Student: What surface of the bacterial Peptidase C60 does this nanobody cover?

The target is MSSVVNKTLKSSLLLLLVLAGCQSGSPPDATKPEKPKQTETTTSSSSTPSEKVDEEAFIPTRITIPTLDVKANIEVVGKDKQGRMDVPKQTDQVAWYKYGAKAGQTGNVVLAGHLDDQEGPAVFYDLAKIKKGQRIEVTGKTGQQVSYVVTNVMSYPVDEAPVGSIFGATVMNKLTLISCIGTFSESKGYDQRLVVTAEQDE

The starting binder is QVKLEESGGGLVQAGGSLRLSCAASGSISLIINIGWFRQAPGKEREFVADIRSGRGWTYYADSVKGRFTIYRDNYKNTVYLQMNSLKPEDTAVYYCNAAVVGEIDDYWGQGTQVTVSS

Predicted structure:
């Protein structure tokens, strides 16, 4: 019986299983770290979005999620030796997958960030509390800005994550945020992936 | 869905100890944090302590720091609140509370009475 294993899925699954930022080998430090505070909000009264002002697609360099008080720089990442998306080296930064879409264009912009490490909360510590309808702002190097509105918040077991929809092509102007959640073990890290999907606000 | 069942309340003299339990069931892998609030008669419900899923980071209200300890048993899916050096002002109904991924409203238990006599 030839098992018809026309599966490219195995390669894609490896891509998700190795978001290494969700693993750490140390016990929780339950006493000291306060949540990350990025209270330096750019609450400038400028609420005039200029997403259509002669804009073209841009490399994301900064992310803001006002309702969660997230404000972070974005590093550019590629793949590791096993073909999986790399994670940011600093826990206070977000990573942009360079083989995904740029901000403001058709396609799927993929960002990832750490939940925590053995020293405390990281950039996406509170990401799981984001709600449908909330805004995510992405900024480029020269001040380009695009706003995305959350459409879905889901978690998946690591071995059941829908890699095709998380990383896949789309005809929409889509943003996907990835972090960790669930049960932590020192041998395997977090057992769930948190996936937040948003679409560009017109 | 998540269900929360509290136990362990009762009457105790000032300076005494109690341990509250909150057993969680249902979609527990979606719990972000689980913990305790309390409400004294005629007062607003207030935060007491919680513990985050995953690495187990804990947070405490200032009024209970050093006296109360929150911890969990992942095998039993139960969160405990150890309350030491109890004071009459700790008298309240204690509610277990859980925040869940993708849900606007938190889950609440039915509450358990703690009464601290002077």
């Amino acid at each position: 019986m030839s098992s018809v294993v026309n599966k490219t899925l195995k390669s894609s699954l490896l891509l998700l299983l190795v978001l290494a930022g969700c693993q750490s080998g140390s016990p929780p430090d339950a006493t000291k770290p306060e949540k990350p505070k990025q209270t330096e909000t750019t609450t400038s009264s400028s609420s005039t979005p200029s997403e259509k002002v002669d804009e073209e697609a841009f490399i994301p360099t900064r992310i803001t999620i006002p309702t969660l008080d997230v404000k972070a720089n974005i590093e550019v990442v590629g793949k590791d030796k096993q073909g999986r998306m790399d994670v940011p080296k600093q826990t206070d930064q977000v990573a942009w997958y360079k083989y995904g879409a740029k901000a403001g264009q058709t396609g799927n912009v993929v960002l990832a960030g750490h939940l925590d490490d053995q020293e405390g909360p990281a950039v996406f510590y509170d990401l799981a509390k984001i709600k449908k309808g909330q805004r995510i702002e992405v900024t480029g190097k020269t001040g380009q800005q695009v706003s995305y509105v959350v459409t879905n918040v889901m978690s998946y077991p690591v071995d059941e994550a829908p890699v095709g929809s998380i990383f896949g092509a789309t005809v929409m102007n889509k943003l996907t945020l990835i972090s960790c959640i669930g049960t932590f073990s020192e041998s395997k890290g977090y057992d769930q992936r948190l996936v937040v999907t948003a679409e560009q606000d017109e | 869905q998540v269900k929360l069942e509290e136990s362990g309340g009762g009457l105790v003299q000032a300076g005494g100890s109690l341990r509250l339990s909150c057993a969680a069931s249902g979609s527990i892998s979606l719990i972000i944090n689980i913990g305790w609030f309390r409400q004294a008669p005629g007062k607003e419900r207030e935060f007491v302590a919680d513990i985050r899923s995953g690495r187990g980071w804990t947070y405490y209200a200032d009024s209970v720091k050093g006296r109360f300890t929150i911890y969990r048993d992942n095998y039993k899916n139960t969160v405990y609140l150890q309350m030491n050096s109890l004071k009459p002002e700790d008298t309240a109904v204690y509610y277990c509370n859980a925040a869940v991924v993708g849900e606007i409203d938190d889950y609440w238990g039915q509450g358990t009475q703690v009464t601290v006599s002077s």

Tutor: It covers the target's acidic loop from Leu115 to Pro121, a helical stretch from Tyr125 to Lys129, and the neighbourhood of Ile181, Gly182 and Phe184. Numbering is sequential along each chain, not an antibody scheme. All structures and effects on binding here are computational judgments, not measurements.

Student: If we make W57N in the binder's CDR2, do we lose predicted affinity?

Tutor: Yes, it falls sharply. Trp57 hydrogen-bonds to target Asp116 and lies against Gly120 and Tyr125. With asparagine, no reliable complex is predicted. Asparagine can donate hydrogen bonds too, so the broad ring is probably what it fails to replace.

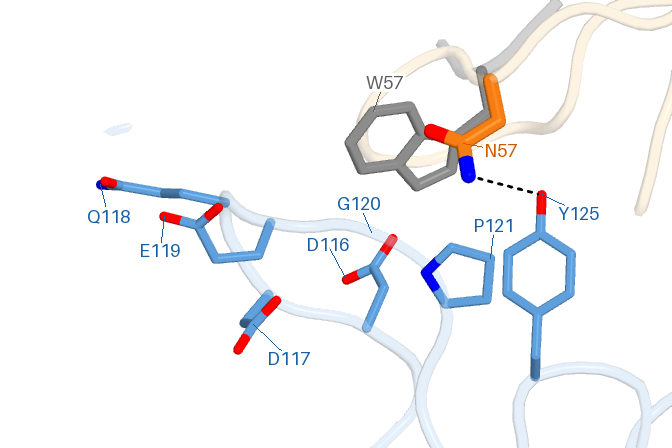
W57N near target Asp116, Gly120 and Tyr125, with the old side chain gray, the new one orange and target residues blue. Each close-up shows one of several predicted models, with close polar atoms joined by dashes; the text counts only contacts that most of the models share.

Student: Does the R52W variant, also in CDR2, weaken or strengthen the modelled association?

Tutor: It weakens it. Arg52 rests on target Tyr125, hydrogen-bonds to its backbone and forms a salt bridge with Asp126. Tryptophan touches Tyr125 and Lys129, and binder Asn33 gains a hydrogen bond to Lys129, but that apparently cannot make up for arginine's polar contacts.

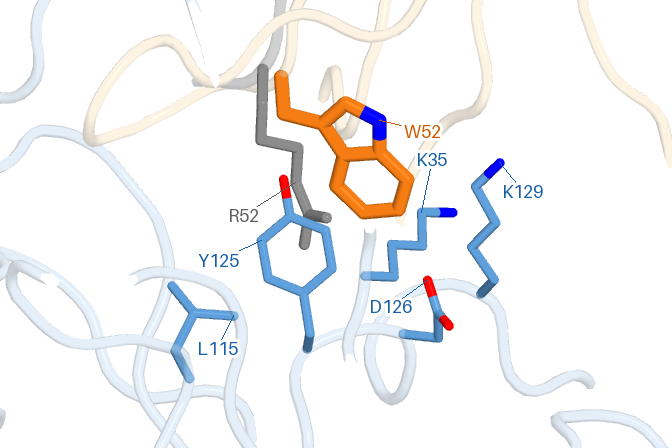
R52W near target Tyr125, Asp126 and Lys129.

Student: Rate I32V, G54W and W57I together as a modification to binding.

Tutor: Very harmful, most likely, and no dependable pose emerges. In the parent, CDR1's Ile32 sits against target Ala128 and Lys129, and Gly54 makes a backbone-to-backbone hydrogen bond with Gly182. Losing Trp57's ring could be enough, but the mutations cannot be separated here.

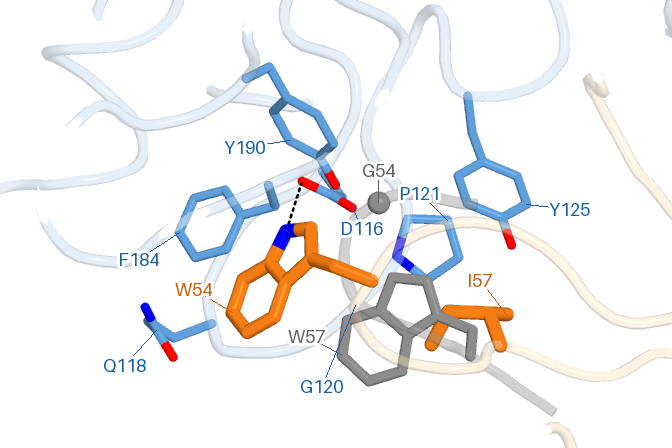
W57I and G54W near target Asp116, Tyr125 and Phe184.

Student: If we make S53H, W57G and I104Y, is affinity expected to drop?

Tutor: Yes, steeply, and the binder's placement becomes uncertain. Ser53 in CDR2 only grazes target Gly182, as Ile104 in CDR3 does Lys131. Removing Trp57's side chain is the natural suspect, though the others may contribute.

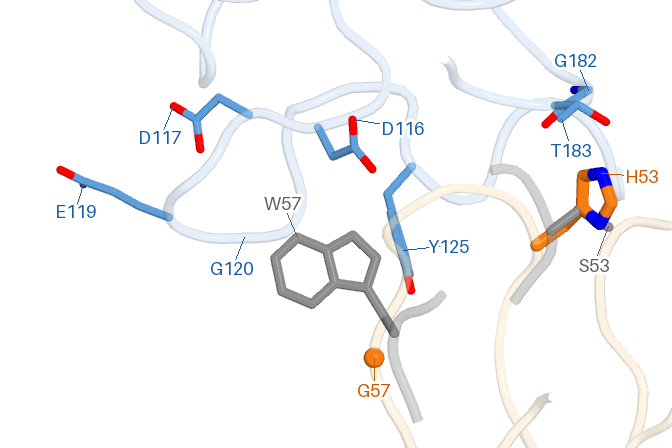
W57G and S53H near target Asp116, Tyr125 and Gly182.

Student: Does R55H in CDR2 weaken or strengthen the predicted association?

Tutor: It weakens it greatly, leaving no trustworthy pose. Arg55 lies along target Asp116, Asp117, Gln118 and Phe184, forming a salt bridge with Asp116. Histidine is shorter and mostly neutral, so it probably supplies neither the reach nor the charge for this acidic loop.

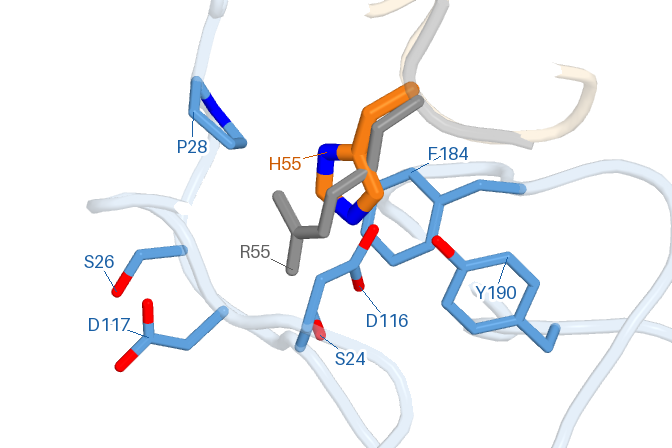
R55H near target Asp116, Asp117 and Phe184.

Student: How would you rate G54D, Y59D and E103D together?

Tutor: Severely harmful, by prediction, with no convincing complex. Besides Gly54's bond, this puts at risk CDR2's Tyr59, which packs against and hydrogen-bonds to target Tyr125, and CDR3's Glu103, with its backbone hydrogen bond to Lys131. Extra negative charge may suit this acidic surface poorly, but no single mutation can be blamed.

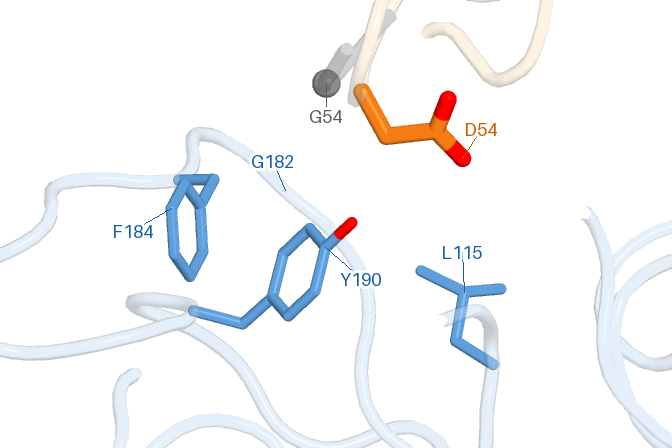
G54D near target Leu115, Gly182, Phe184 and Tyr190.

Student: If we make I104E, do we lose modelled affinity?

Tutor: No, we gain it, and this variant becomes the parent. Glutamate, like isoleucine, only brushes target Lys131. Attraction between opposite charges is plausible, but no salt bridge appears, so the contacts leave the gain unexplained.

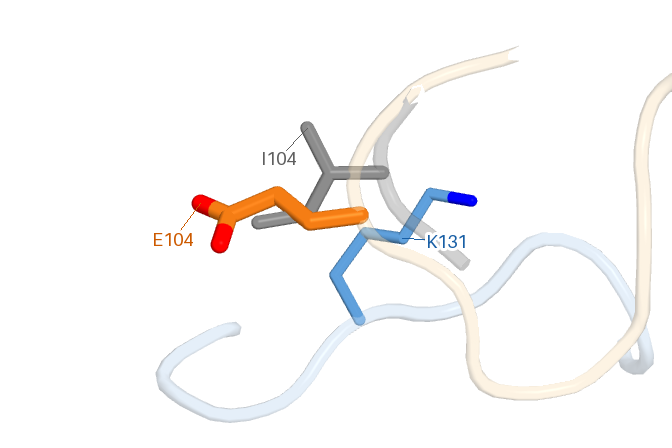
I104E near target Lys131.

Student: Does adding S29N, I34T and S53N weaken or strengthen the association?

Tutor: It is predicted to strengthen it, and all three carry forward. In CDR1, Ser29 skims target Gln192, and asparagine also skims Gly182 and Thr183. Position 34 makes no lasting contact either way, and position 53 still just grazes Gly182. Binder Arg52 even loses its salt bridge with Asp126. These contacts neither explain the gain nor single out a mutation.

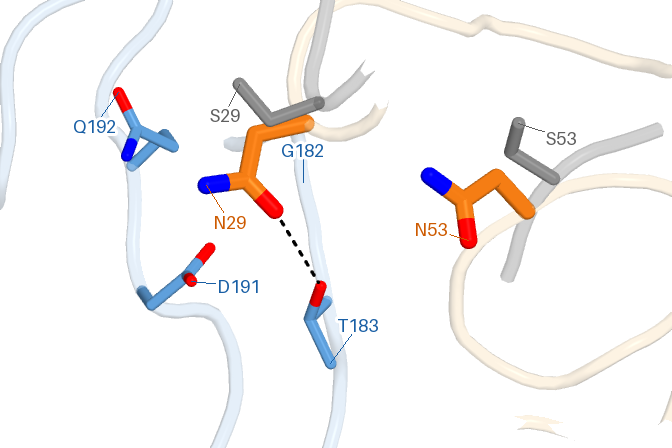
S29N and S53N near target Gly182, Thr183 and Gln192.

Student: Rate the combination of I32M, R52Y and E104N.

Tutor: Very harmful, most likely, with no credible pose. It replaces the side chains on target Ala128 and Lys129, on Tyr125, and beside Lys131 all at once. Losing Arg52 fits the earlier tryptophan result, but its share is unknown.

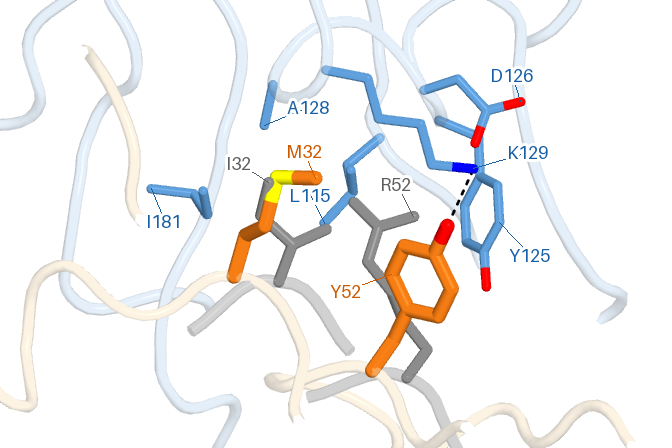
R52Y and I32M near target Tyr125, Ala128 and Lys129.

Student: If we make I32V alone, do we lose predicted affinity?

Tutor: Yes, it falls. Valine still touches target Ala128 and Lys129, while binder Arg52 adds a hydrogen bond to Tyr125 and recovers its Asp126 salt bridge. The contacts do not account for the loss, though valine, a carbon smaller, may fit less snugly.

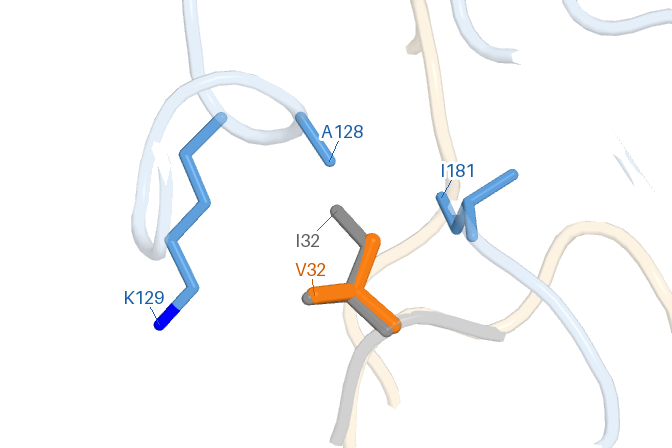
I32V near target Ala128, Lys129 and Ile181.

Student: Does A99P in CDR3 weaken or strengthen the computed association?

Tutor: It strengthens it, so Pro99 joins the parent. Alanine has no persistent target contact, and proline only lightly meets Lys129. Proline restricts the backbone and might hold CDR3 in a useful shape, but that is an inference.

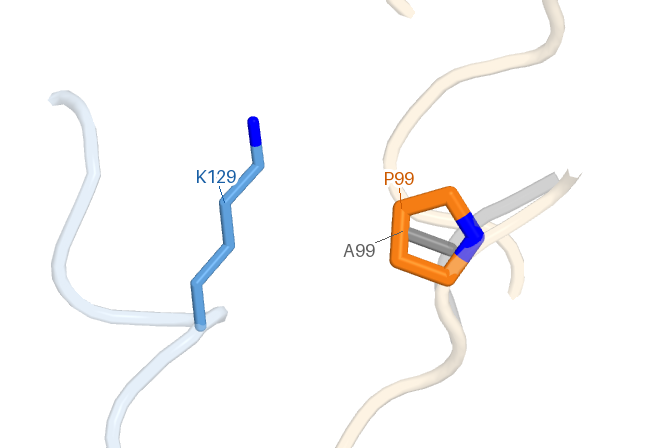
A99P near target Lys129.

Student: Rate R52I as a modification to binding.

Tutor: Strongly harmful, by prediction. Isoleucine stays against target Tyr125 but cannot make arginine's hydrogen bond to its backbone. Binder Asn33 also loses the hydrogen bond it makes to Lys129 in the parent, and Val101 comes off Ile181, suggesting a wider disturbance.

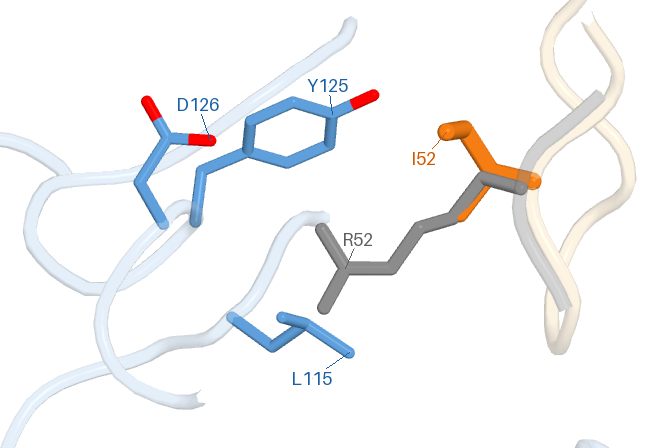
R52I near target Leu115, Tyr125 and Asp126.

Student: If we make R52F, is affinity expected to fall?

Tutor: Yes, a long way. Phenylalanine packs against target Leu115 and Tyr125, and binder Trp57 picks up Pro121. Yet, as with tryptophan and isoleucine, the bond to Tyr125's backbone is gone. Nonpolar contact seems a poor substitute for it.

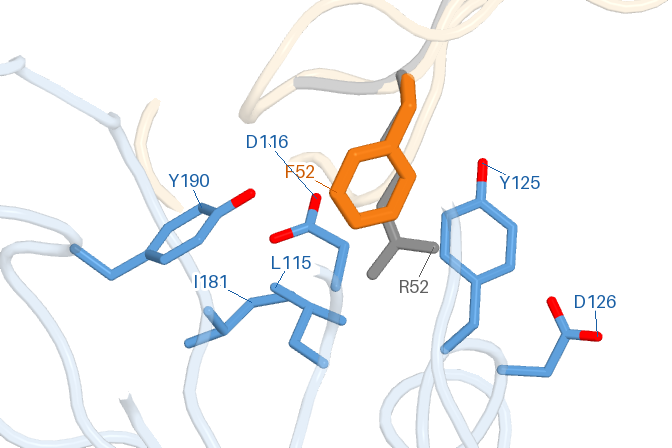
R52F near target Leu115, Tyr125 and Asp126.

Student: Does G54E weaken or strengthen the modelled association?

Tutor: It weakens it greatly. Glutamate presses against target Leu115 and Tyr190, and glycine's backbone bond with Gly182 disappears. Binder Arg52 regains the Asp126 salt bridge and Arg55 hydrogen-bonds to Tyr190, without rescuing it. A side chain here probably prevents the backbones from meeting.

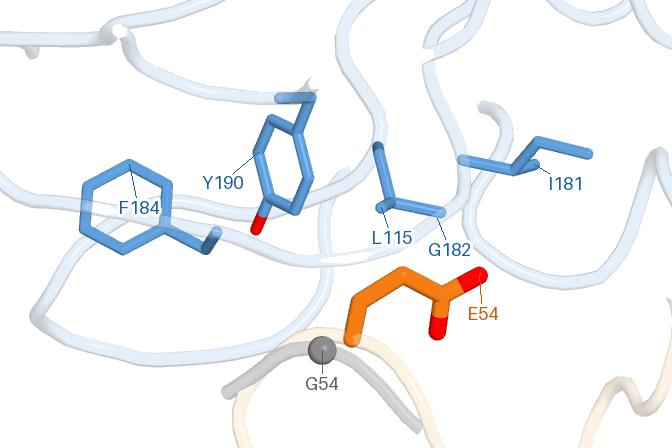
G54E near target Leu115, Gly182 and Tyr190.

Student: How do you rate V101P in CDR3?

Tutor: Neutral, most likely, and the parent keeps valine. Both side chains rest on target Ile181, and proline also reaches Leu194. Either compact nonpolar residue seems to suit this hydrophobic patch.

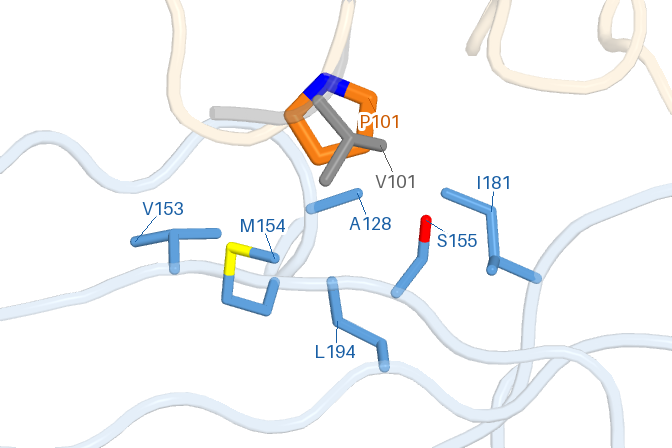
V101P near target Ile181 and Leu194.

Student: If we make G54M, do we lose predicted affinity?

Tutor: Yes, heavily. Methionine contacts target Leu115, Ile181 and Tyr190, but the Gly182 bond is lost. Binder Arg52 and Arg55 gain the same bonds as with glutamate, while Arg55 leaves Gln118 and Trp57 leaves Glu119. Since charged and nonpolar replacements both fare badly, the trouble is probably bulk or the loss of glycine's backbone freedom.

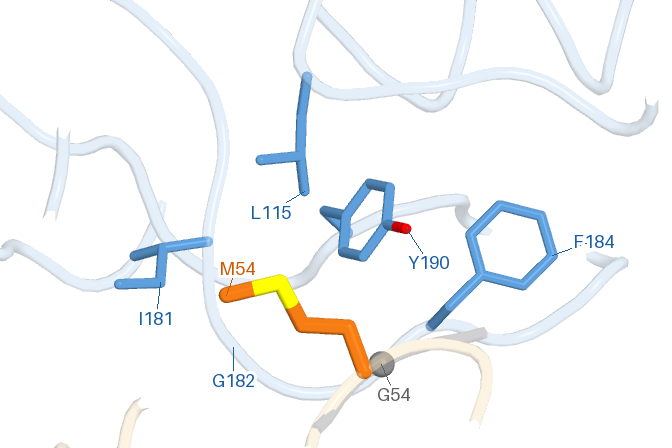
G54M near target Leu115, Ile181, Gly182 and Tyr190.

Student: Which design comes out best overall?

Tutor: The one carrying S29N, I34T, S53N, A99P and I104E. Its interface is confidently modelled, and it is predicted to bind far better than the start.

Its sequence is QVKLEESGGGLVQAGGSLRLSCAASGSINLIINTGWFRQAPGKEREFVADIRNGRGWTYYADSVKGRFTIYRDNYKNTVYLQMNSLKPEDTAVYYCNAPVVGEEDDYWGQGTQVTVSS

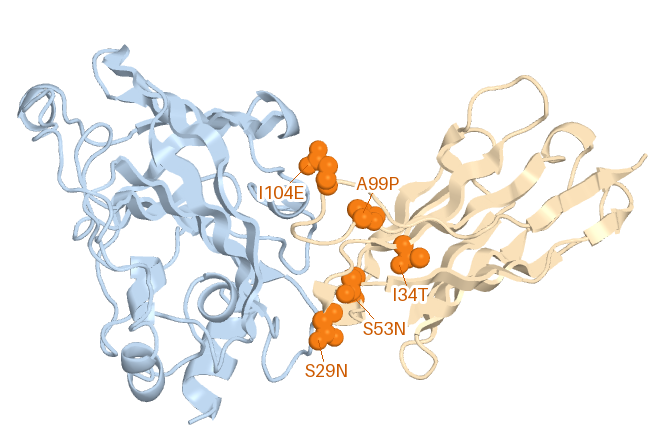
The final complex, with the target pale blue, the binder pale orange and side chains that differ from the start as orange spheres.

Student: So what does this target want from a binder?

Tutor: The predictions favor an intact CDR2 core: Arg52 to bond with target Tyr125's backbone, Gly54 to approach Gly182, the long, positive Arg55 at Asp116, and Trp57's broad ring across the acidic loop and Tyr125. Binder Tyr59 also packs on Tyr125, and Glu103 makes a backbone bond with Lys131, though neither is varied alone.

Around that core, they favor Ile32 over valine against target Ala128 and Lys129, Asn33 hydrogen-bonding to Lys129, and a compact nonpolar residue at 101 against Ile181. The gains come from positions with little or no direct contact: Glu104, Pro99, and Asn29, Thr34 and Asn53 as a group. They disfavor hydrophobic replacements for Arg52, bulk at 54, histidine at 55 and smaller side chains at 57. Added contacts do not appear to repay the loss of the hydrogen bonds to the target's backbone.